Nanobody substitutions against a Magnetospirillum hemerythrin-like protein

The surface covered by the nanobody on this target, a hemerythrin-like metal-binding protein from an unclassified Magnetospirillum, joined a stretch of loop and short helix near the N terminus with a helical region near the C terminus. It offered aromatic and aliphatic side chains, several glutamates and exposed backbone. All structures and outcomes described here were computed, and none came from measurement.

Target sequence: MPFGGQAMVEIVWQKWFELGNFRIDSEHRVFLDLVMGLNRDFKAGLTPEKQARSLREILKYAEFHFLSEENMMIDIGYPDRQIHTEEHRKLLATLEASIRRLNAGEDILDEFLTFLYEWFCEHTVGVDYRLAQFIAARPG

Starting nanobody, numbered sequentially along the chain rather than by an antibody scheme: QVQLQESGGGLVQAGGSLRLSCAASGSIAGVLFVTWYRQAPGKQREWVATMLKGKYIKYASSVEGRFTLSRDNAKNTVYLQMNSLKPEDTAVYYCNLFLSSKFYWGQGTQVTVSS

Backbone model:
Amino acid sequence: MPFGGQAMVEIVWQKWFELGNFRIDSEHRVFLDLVMGLNRDFKAGLTPEKQARSLREILKYAEFHFLSEENMMIDIGYPDRQIHTEEHRKLLATLEASIRRLNAGEDILDEFLTFLYEWFCEHTVGVDYRLAQFIAARPG
Amino acid sequence: QVQLQESGGGLVQAGGSLRLSCAASGSIAGVLFVTWYRQAPGKQREWVATMLKGKYIKYASSVEGRFTLSRDNAKNTVYLQMNSLKPEDTAVYYCNLFLSSKFYWGQGTQVTVSS
């Protein structure tokens, strides 16, 4: 018998997530909106079918967003591209593993949403901020 | 569960300094981020500064170089050192913590900077 609904993570867009790069900021808002939607649905009573659709959407958007940032990094010759790309690879691997566990019926959605928000916060002020600063400092 | 109490506000002349404190009723060792906001009468709440995991610190451009955010885990307290204060810094200042997947807010402390 499931005992879901406890210890719900609050997921809220913060002003300090804004990095000052329009494309990065726009894509981050979409990503976090997808995560917030899943969190809202979880609080409201999430069916396994809707859970699977939402998780797939999050995974596909993360893949797109990371490719978008990685293409930027290649285009500008970003020195820390490999370090940044490795963070993307690690998250994608974690997302895929977590989605498999959730689809198998494991009760880890609350942990997953908490992880995503915390990862988003750290990734944003860490490697994404450094990328945005590098872009803004470029001559020309 | 966690209660926050800001203190250290008051009236100060332009160019002066104040140190705001935000005392938590429990441990802040697990806080993911600490944020200060401010709100002047009739205006929207404004982000001031954020510390993520005790390492990454960002400031609003209007306060950068003048304000310093810090914390003391042993005292479960967060500080905002405000130097070179200007009349436009006049506001109620709010402490906000993200701890155990939730946001906690203090009641606010008034800072008034006279010209």

In the starting model, binder F33, W47 and T50 gathered around target W16, and binder Y37 hydrogen-bonded to target Q14. CDR1 and CDR2 lay against the helical region bearing target E118, C121, E122 and V125, while CDR3 ran alongside the target loop at E10. This design was the first lead, and each variant was made from, and compared with, the current lead.

L32E/F33Y/F98H changed a leucine that touched target E118 and C121, a phenylalanine set among target Q14, W16, Y117 and C121, and another resting on Y117. The calculation strongly disfavored the variant, and gave no reliable placement of the nanobody. Making this hydrophobic cluster more polar, with a carboxylate near target E118, may have been responsible, though no substitution could be singled out.

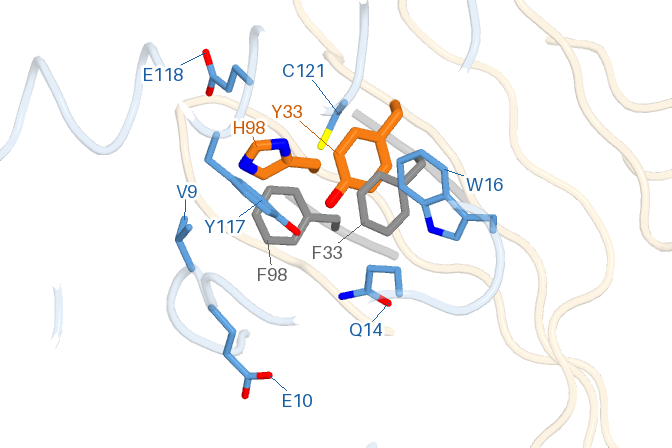
F33Y and F98H are shown near target W16, Y117 and C121, with old side chains in gray, new ones in orange and target residues in blue. Throughout, dashed lines are the polar contacts of just the one model drawn; the discussion ignores those that don't recur across predictions.

L32Q/F103M replaced the same leucine and a phenylalanine that lay against target E10, V12 and Q14, its backbone bonded to E10. This pair was disfavored. Binder Q32 kept target E118 but left C121, while M103 met target Y117 and lost the E10 bond. Binder F98 moved from target Y117 to E118, and other contacts with target Q14 and V9 lapsed, suggesting a looser hold on the N-terminal stretch.

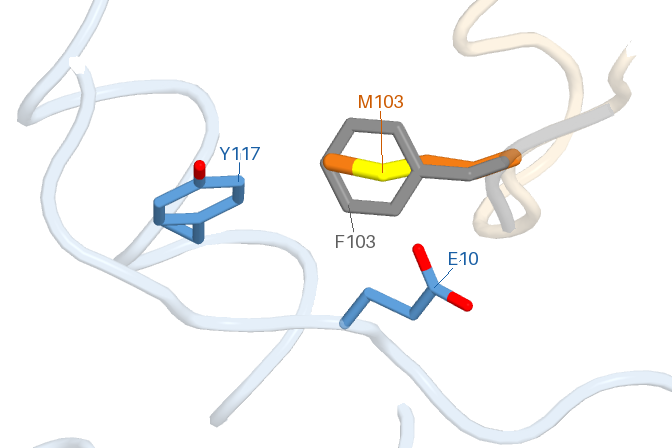
F103M is shown with target E10 and Y117, the old binder laid onto the new pose.

In L52P/S101Y, the original leucine touched target C121, E122 and V125, and the serine touched target V9 while pairing its backbone with that of E10. The variant was heavily disfavored. No dependable complex emerged, so any explanation was tentative: proline may have distorted CDR2, or tyrosine may have crowded the target loop.

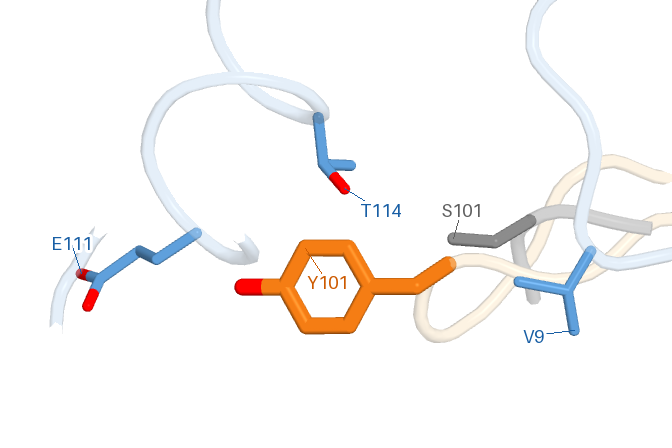
S101Y is shown beside target V9, E111 and T114.

S101G removed only that serine's side chain, next to target V9. The calculation favored it, and it became the current lead. Glycine gave up the V9 contact but preserved the main-chain hydrogen bond with target E10. Its conformational freedom perhaps let CDR3 make that bond with less strain.

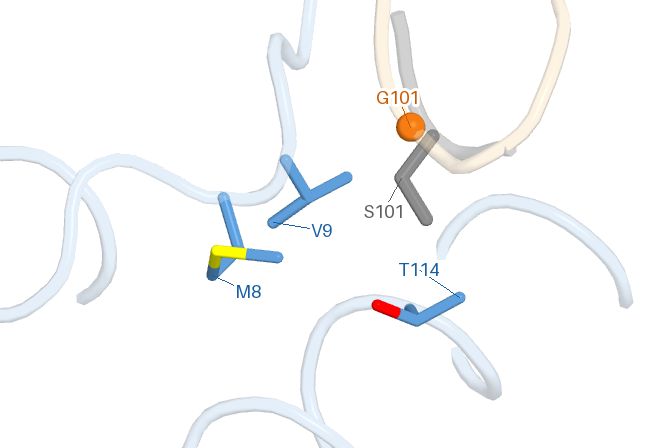
S101G is shown with target M8, V9 and T114.

G101D/K102T/F103Y altered the glycine and phenylalanine whose backbones bonded to target E10, along with the intervening lysine, which grazed target M8 and E10. It was strongly disfavored. Binder D101 touched target V9 and hydrogen-bonded to T114, but lost the E10 pairing and sat near the like charge of target D110. Binder T102 brushed target V9, Y103 bonded to target Y117 and the E10 backbone, and binder K53 gained a salt bridge with target E118. Repulsion and lost backbone pairing plausibly outweighed these additions.

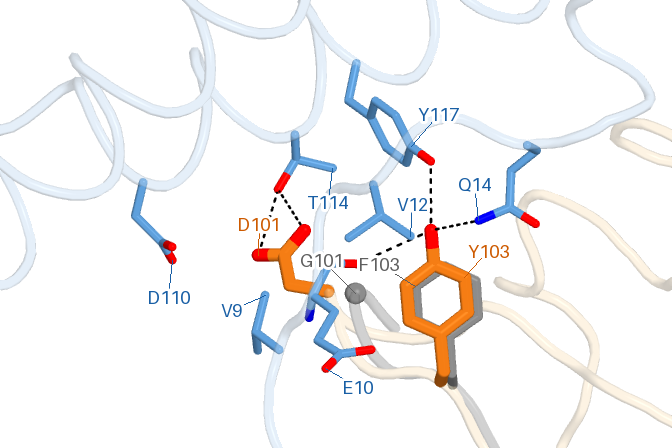
F103Y and G101D are shown among target E10, D110, T114 and Y117.

T50F/K58W put aromatic rings in place of a threonine hydrogen-bonded to target W16 and a lysine bonded to the backbone of target W16 and E18. The calculation disfavored this by a wide margin. Binder F50 lay against target W16 and V125, and W58 against target V125 and Y129, but the hydrogen bonds were gone. Added nonpolar contact apparently could not make up for losing them at both positions.

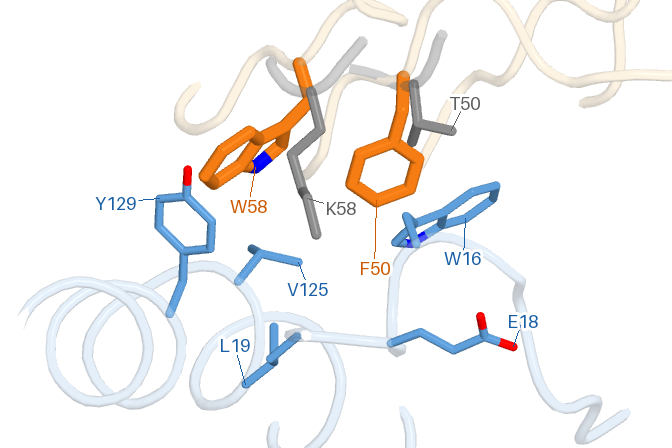
K58W and T50F are shown with target W16, E18, V125 and Y129.

G101V placed a branched side chain on the residue paired with the backbone of target E10. It was disfavored. Valine only skimmed target M8, V9, E10 and T114, and the hydrogen bond disappeared, although binder L32 picked up contact with target C121. Branching so close to the main chain probably hindered the approach of the loops.

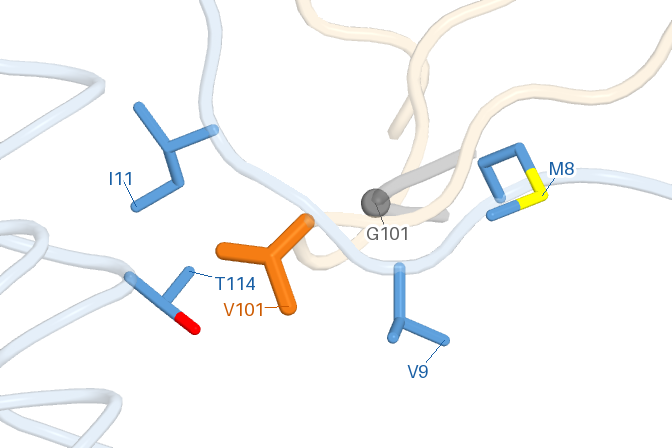
G101V is shown near target M8, V9, I11 and T114.

T50S/F98I/G101P changed residues that met target W16, Y117 and E10, respectively. The combination was strongly disfavored, and the nanobody could not be placed with confidence. Proline has no amide hydrogen and restricts the backbone, making it a reasonable suspect, but the smaller side chains at 50 and 98 could also have contributed.

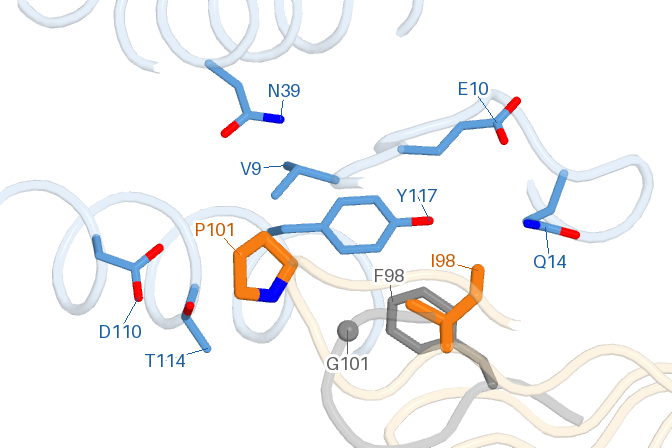
G101P and F98I are shown with target V9, E10, T114 and Y117.

G101R/F103W enlarged the CDR3 residues whose backbones held target E10. By the calculation, the result was heavily disfavored. Binder R101 formed a salt bridge with target D110 and a hydrogen bond with T114, while W103 bonded to the target E10 backbone and touched Q14 and Y117. The pose shifted and the original backbone bonds were lost, suggesting that the bulky pair found new partners at the expense of the loop's alignment.

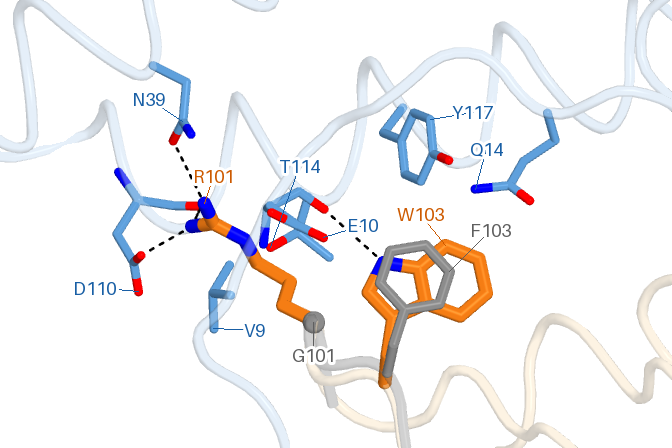
F103W and G101R are shown among target E10, Q14, D110, T114 and Y117.

K58R/F103Q exchanged the lysine bonded to the backbone of target W16 and E18, and the phenylalanine covering target E10, V12 and Q14. This variant was favored, and both substitutions joined S101G in the current lead. Arginine retained the lysine's hydrogen bonds and also reached target Y129. Glutamine shed the ring's packing but kept its backbone bond to E10. Arginine's broader contact may explain the gain, although neither change was tested alone.

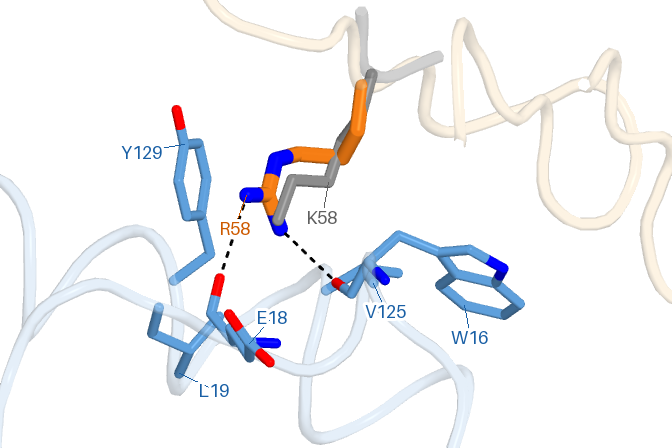
K58R is shown with target W16, E18 and Y129.

V31A shortened a CDR1 residue that had no persistent contact with the target. The calculation was essentially indifferent, and the lead kept valine. Alanine likewise stayed clear of the target, which probably explained the result, though neighboring binder L32 gained contact with target Y117.

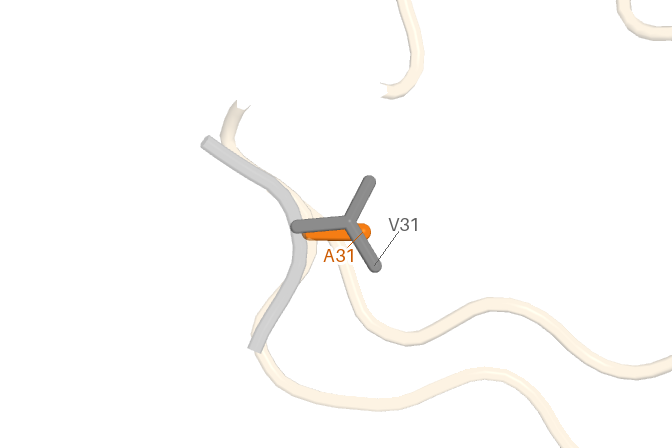
V31A is shown with no target residue close enough to be drawn.

G54S/Y56N/F98Y changed a glycine without a steady partner, a tyrosine lying on target V125 and G126, and a phenylalanine that by then touched target E10 and Y117. The calculation favored the set, and all three were carried into the current lead. Binder S54 hydrogen-bonded to target E122 through both backbone and side chain, Y98 kept the ring's packing and added a bond to the target E10 backbone, and N56 made only glancing contact. Binder K53 switched its salt bridge from target E122 to E118, while binder L32 and L52 gained target C121 and W16, respectively. The new hydroxyl groups were plausible contributors, but their effects were not separated.

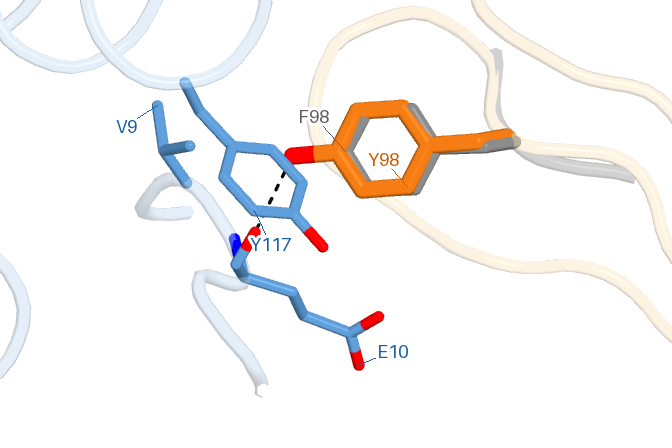
F98Y is shown beside target V9, E10 and Y117.

R58H/G101K replaced the arginine, which bonded to the target W16 and E18 backbone and lay against V125 and Y129, and the glycine paired with target E10. It was neither favored nor disfavored, so the lead stood. Histidine kept only the Y129 contact. Lysine preserved the E10 pairing, touched target V9 and formed a salt bridge with target D110. A gain at 101 may have offset a loss at 58, and a long side chain at 101 evidently could coexist with the backbone bond.

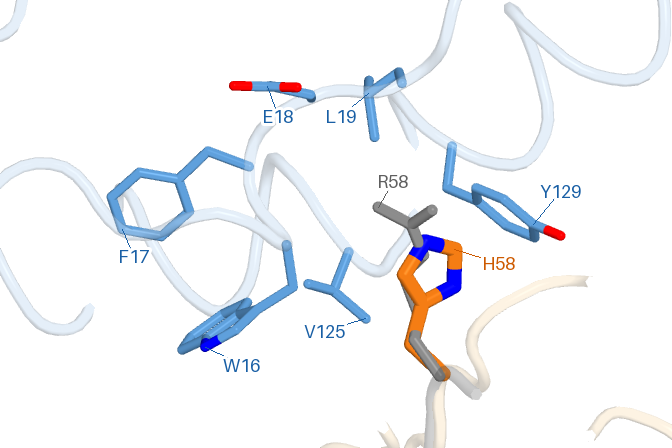
R58H is shown near target W16, E18, V125 and Y129.

T50E/L52D/S54R introduced charges at the threonine bonded to target W16, the leucine spanning target W16, C121, E122 and V125, and the serine bonded to E122. The calculation strongly disfavored it and produced no trustworthy pose. Burying carboxylates against a largely nonpolar patch, close to an acidic target residue, was a likely cost.

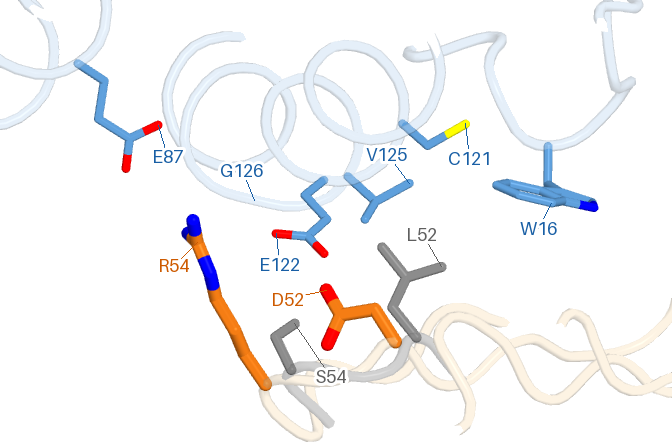
L52D and S54R are shown with target W16, C121, E122 and V125.

S54R/Q103N changed that serine at target E122 and the glutamine whose backbone held target E10. The pair was disfavored. Binder N103 kept the backbone bond and added a side-chain bond to E10, whereas R54 found no lasting partner. Binder K53 moved its salt bridge from target E118 back to E122 and lost its backbone bond to the latter. Disruption of the hydrogen bonds around E122 seemed the likelier cause.

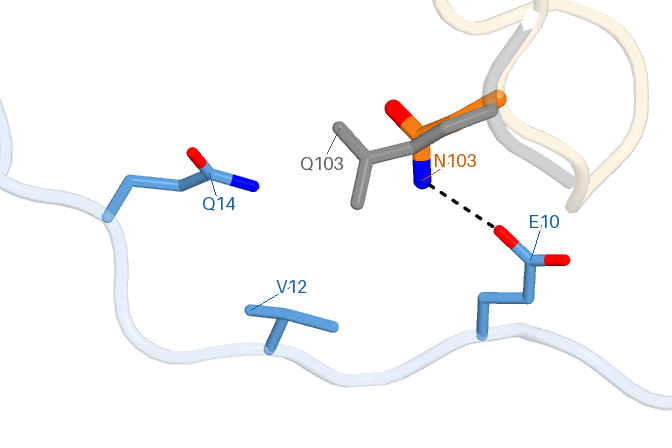
Q103N is shown beside target E10, V12 and Q14.

T50F/N56L replaced the threonine bonded to target W16 and the asparagine that brushed target E122, V125 and G126. It came out about level with the current lead and was not retained. Both new side chains touched V125, and F50 also lay on W16. Binder T35 took up a hydrogen bond to target W16, and binder R58 one to the target V125 backbone, but binder L32 and L52 left target C121 and binder K53 lost its backbone bond to target E122. Gains and losses apparently balanced. This hinted that K58W had been the larger burden in T50F/K58W, although the backgrounds differed.

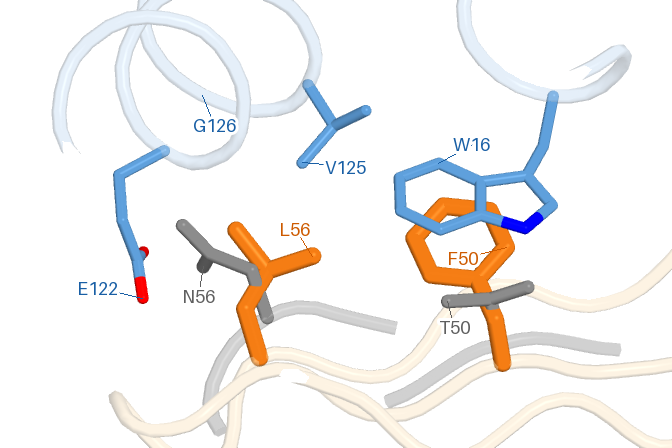
T50F and N56L are shown with target W16, E122, V125 and G126.

R58A truncated the side chain that linked the backbone of target W16 and E18 with target V125 and Y129. The calculation disfavored it. Alanine still touched Y129 but lost the hydrogen bonds and the V125 contact. As a lone substitution, it gave the clearest support for a long hydrogen-bond donor here.

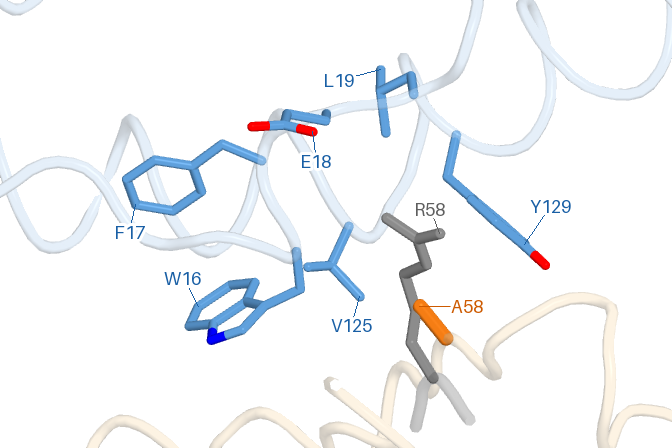
R58A is shown among target W16, E18, V125 and Y129.

G30S added a small polar side chain at a CDR1 position that made no regular contact with the target. The calculation showed no real preference, and glycine stayed. Serine found no partner either, consistent with a position outside the interface.

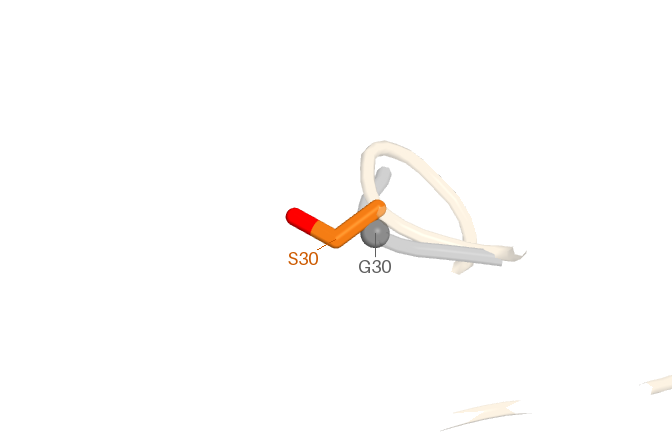
G30S is shown with no target residue near enough to appear.

The best design overall was G54S/Y56N/K58R/F98Y/S101G/F103Q. The calculation strongly favored it over the starting nanobody, and its interface was predicted with confidence.

Final sequence: QVQLQESGGGLVQAGGSLRLSCAASGSIAGVLFVTWYRQAPGKQREWVATMLKSKNIRYASSVEGRFTLSRDNAKNTVYLQMNSLKPEDTAVYYCNLYLSGKQYWGQGTQVTVSS

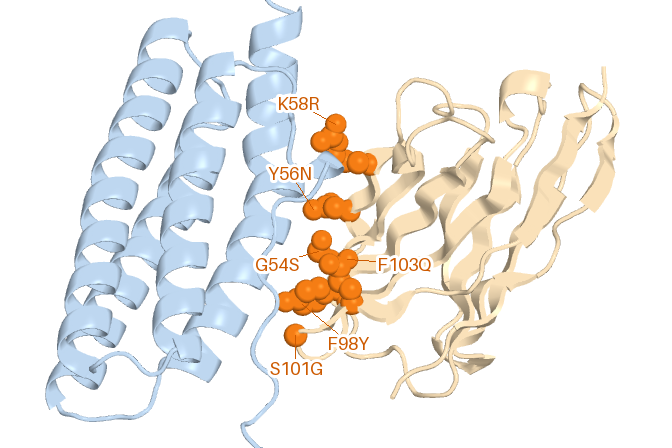
The whole final complex is shown with the target in pale blue, the binder in pale orange and the side chains that differ from the start as orange spheres.

Taken together, the predictions favored a binder with a hydrophobic center and well-placed hydrogen bonds around it. Binder L32, F33, W47 and L52 covered the patch formed by target W16, Y117, C121 and V125, supported by binder Y37 at target Q14 and binder T50 at target W16. Positions 37 and 47 were never varied, and phenylalanine at 50 was tolerated in one combination. Around that center, the favored designs had a small hydroxyl side chain at binder 54 for target E122, arginine at 58 for the target W16 and E18 backbone, and tyrosine at 98 between target Y117 and E10. At binder 101 and 103, backbone bonding to E10 appeared to matter more than side-chain packing, with glycine and glutamine the retained choices. Aromatic rings at 56 and 103 were dispensable in the combinations tried, and small changes at 30 and 31 made little difference.

The predictions argued against polar or acidic replacements in the hydrophobic center, proline at 52 or 101, valine or aspartate at 101, larger rings at 103 and truncation at 58. Apart from G101V and R58A, these warnings came from combined substitutions and were correspondingly less certain. New salt bridges did not rescue any variant that had lost the backbone pairing with target E10.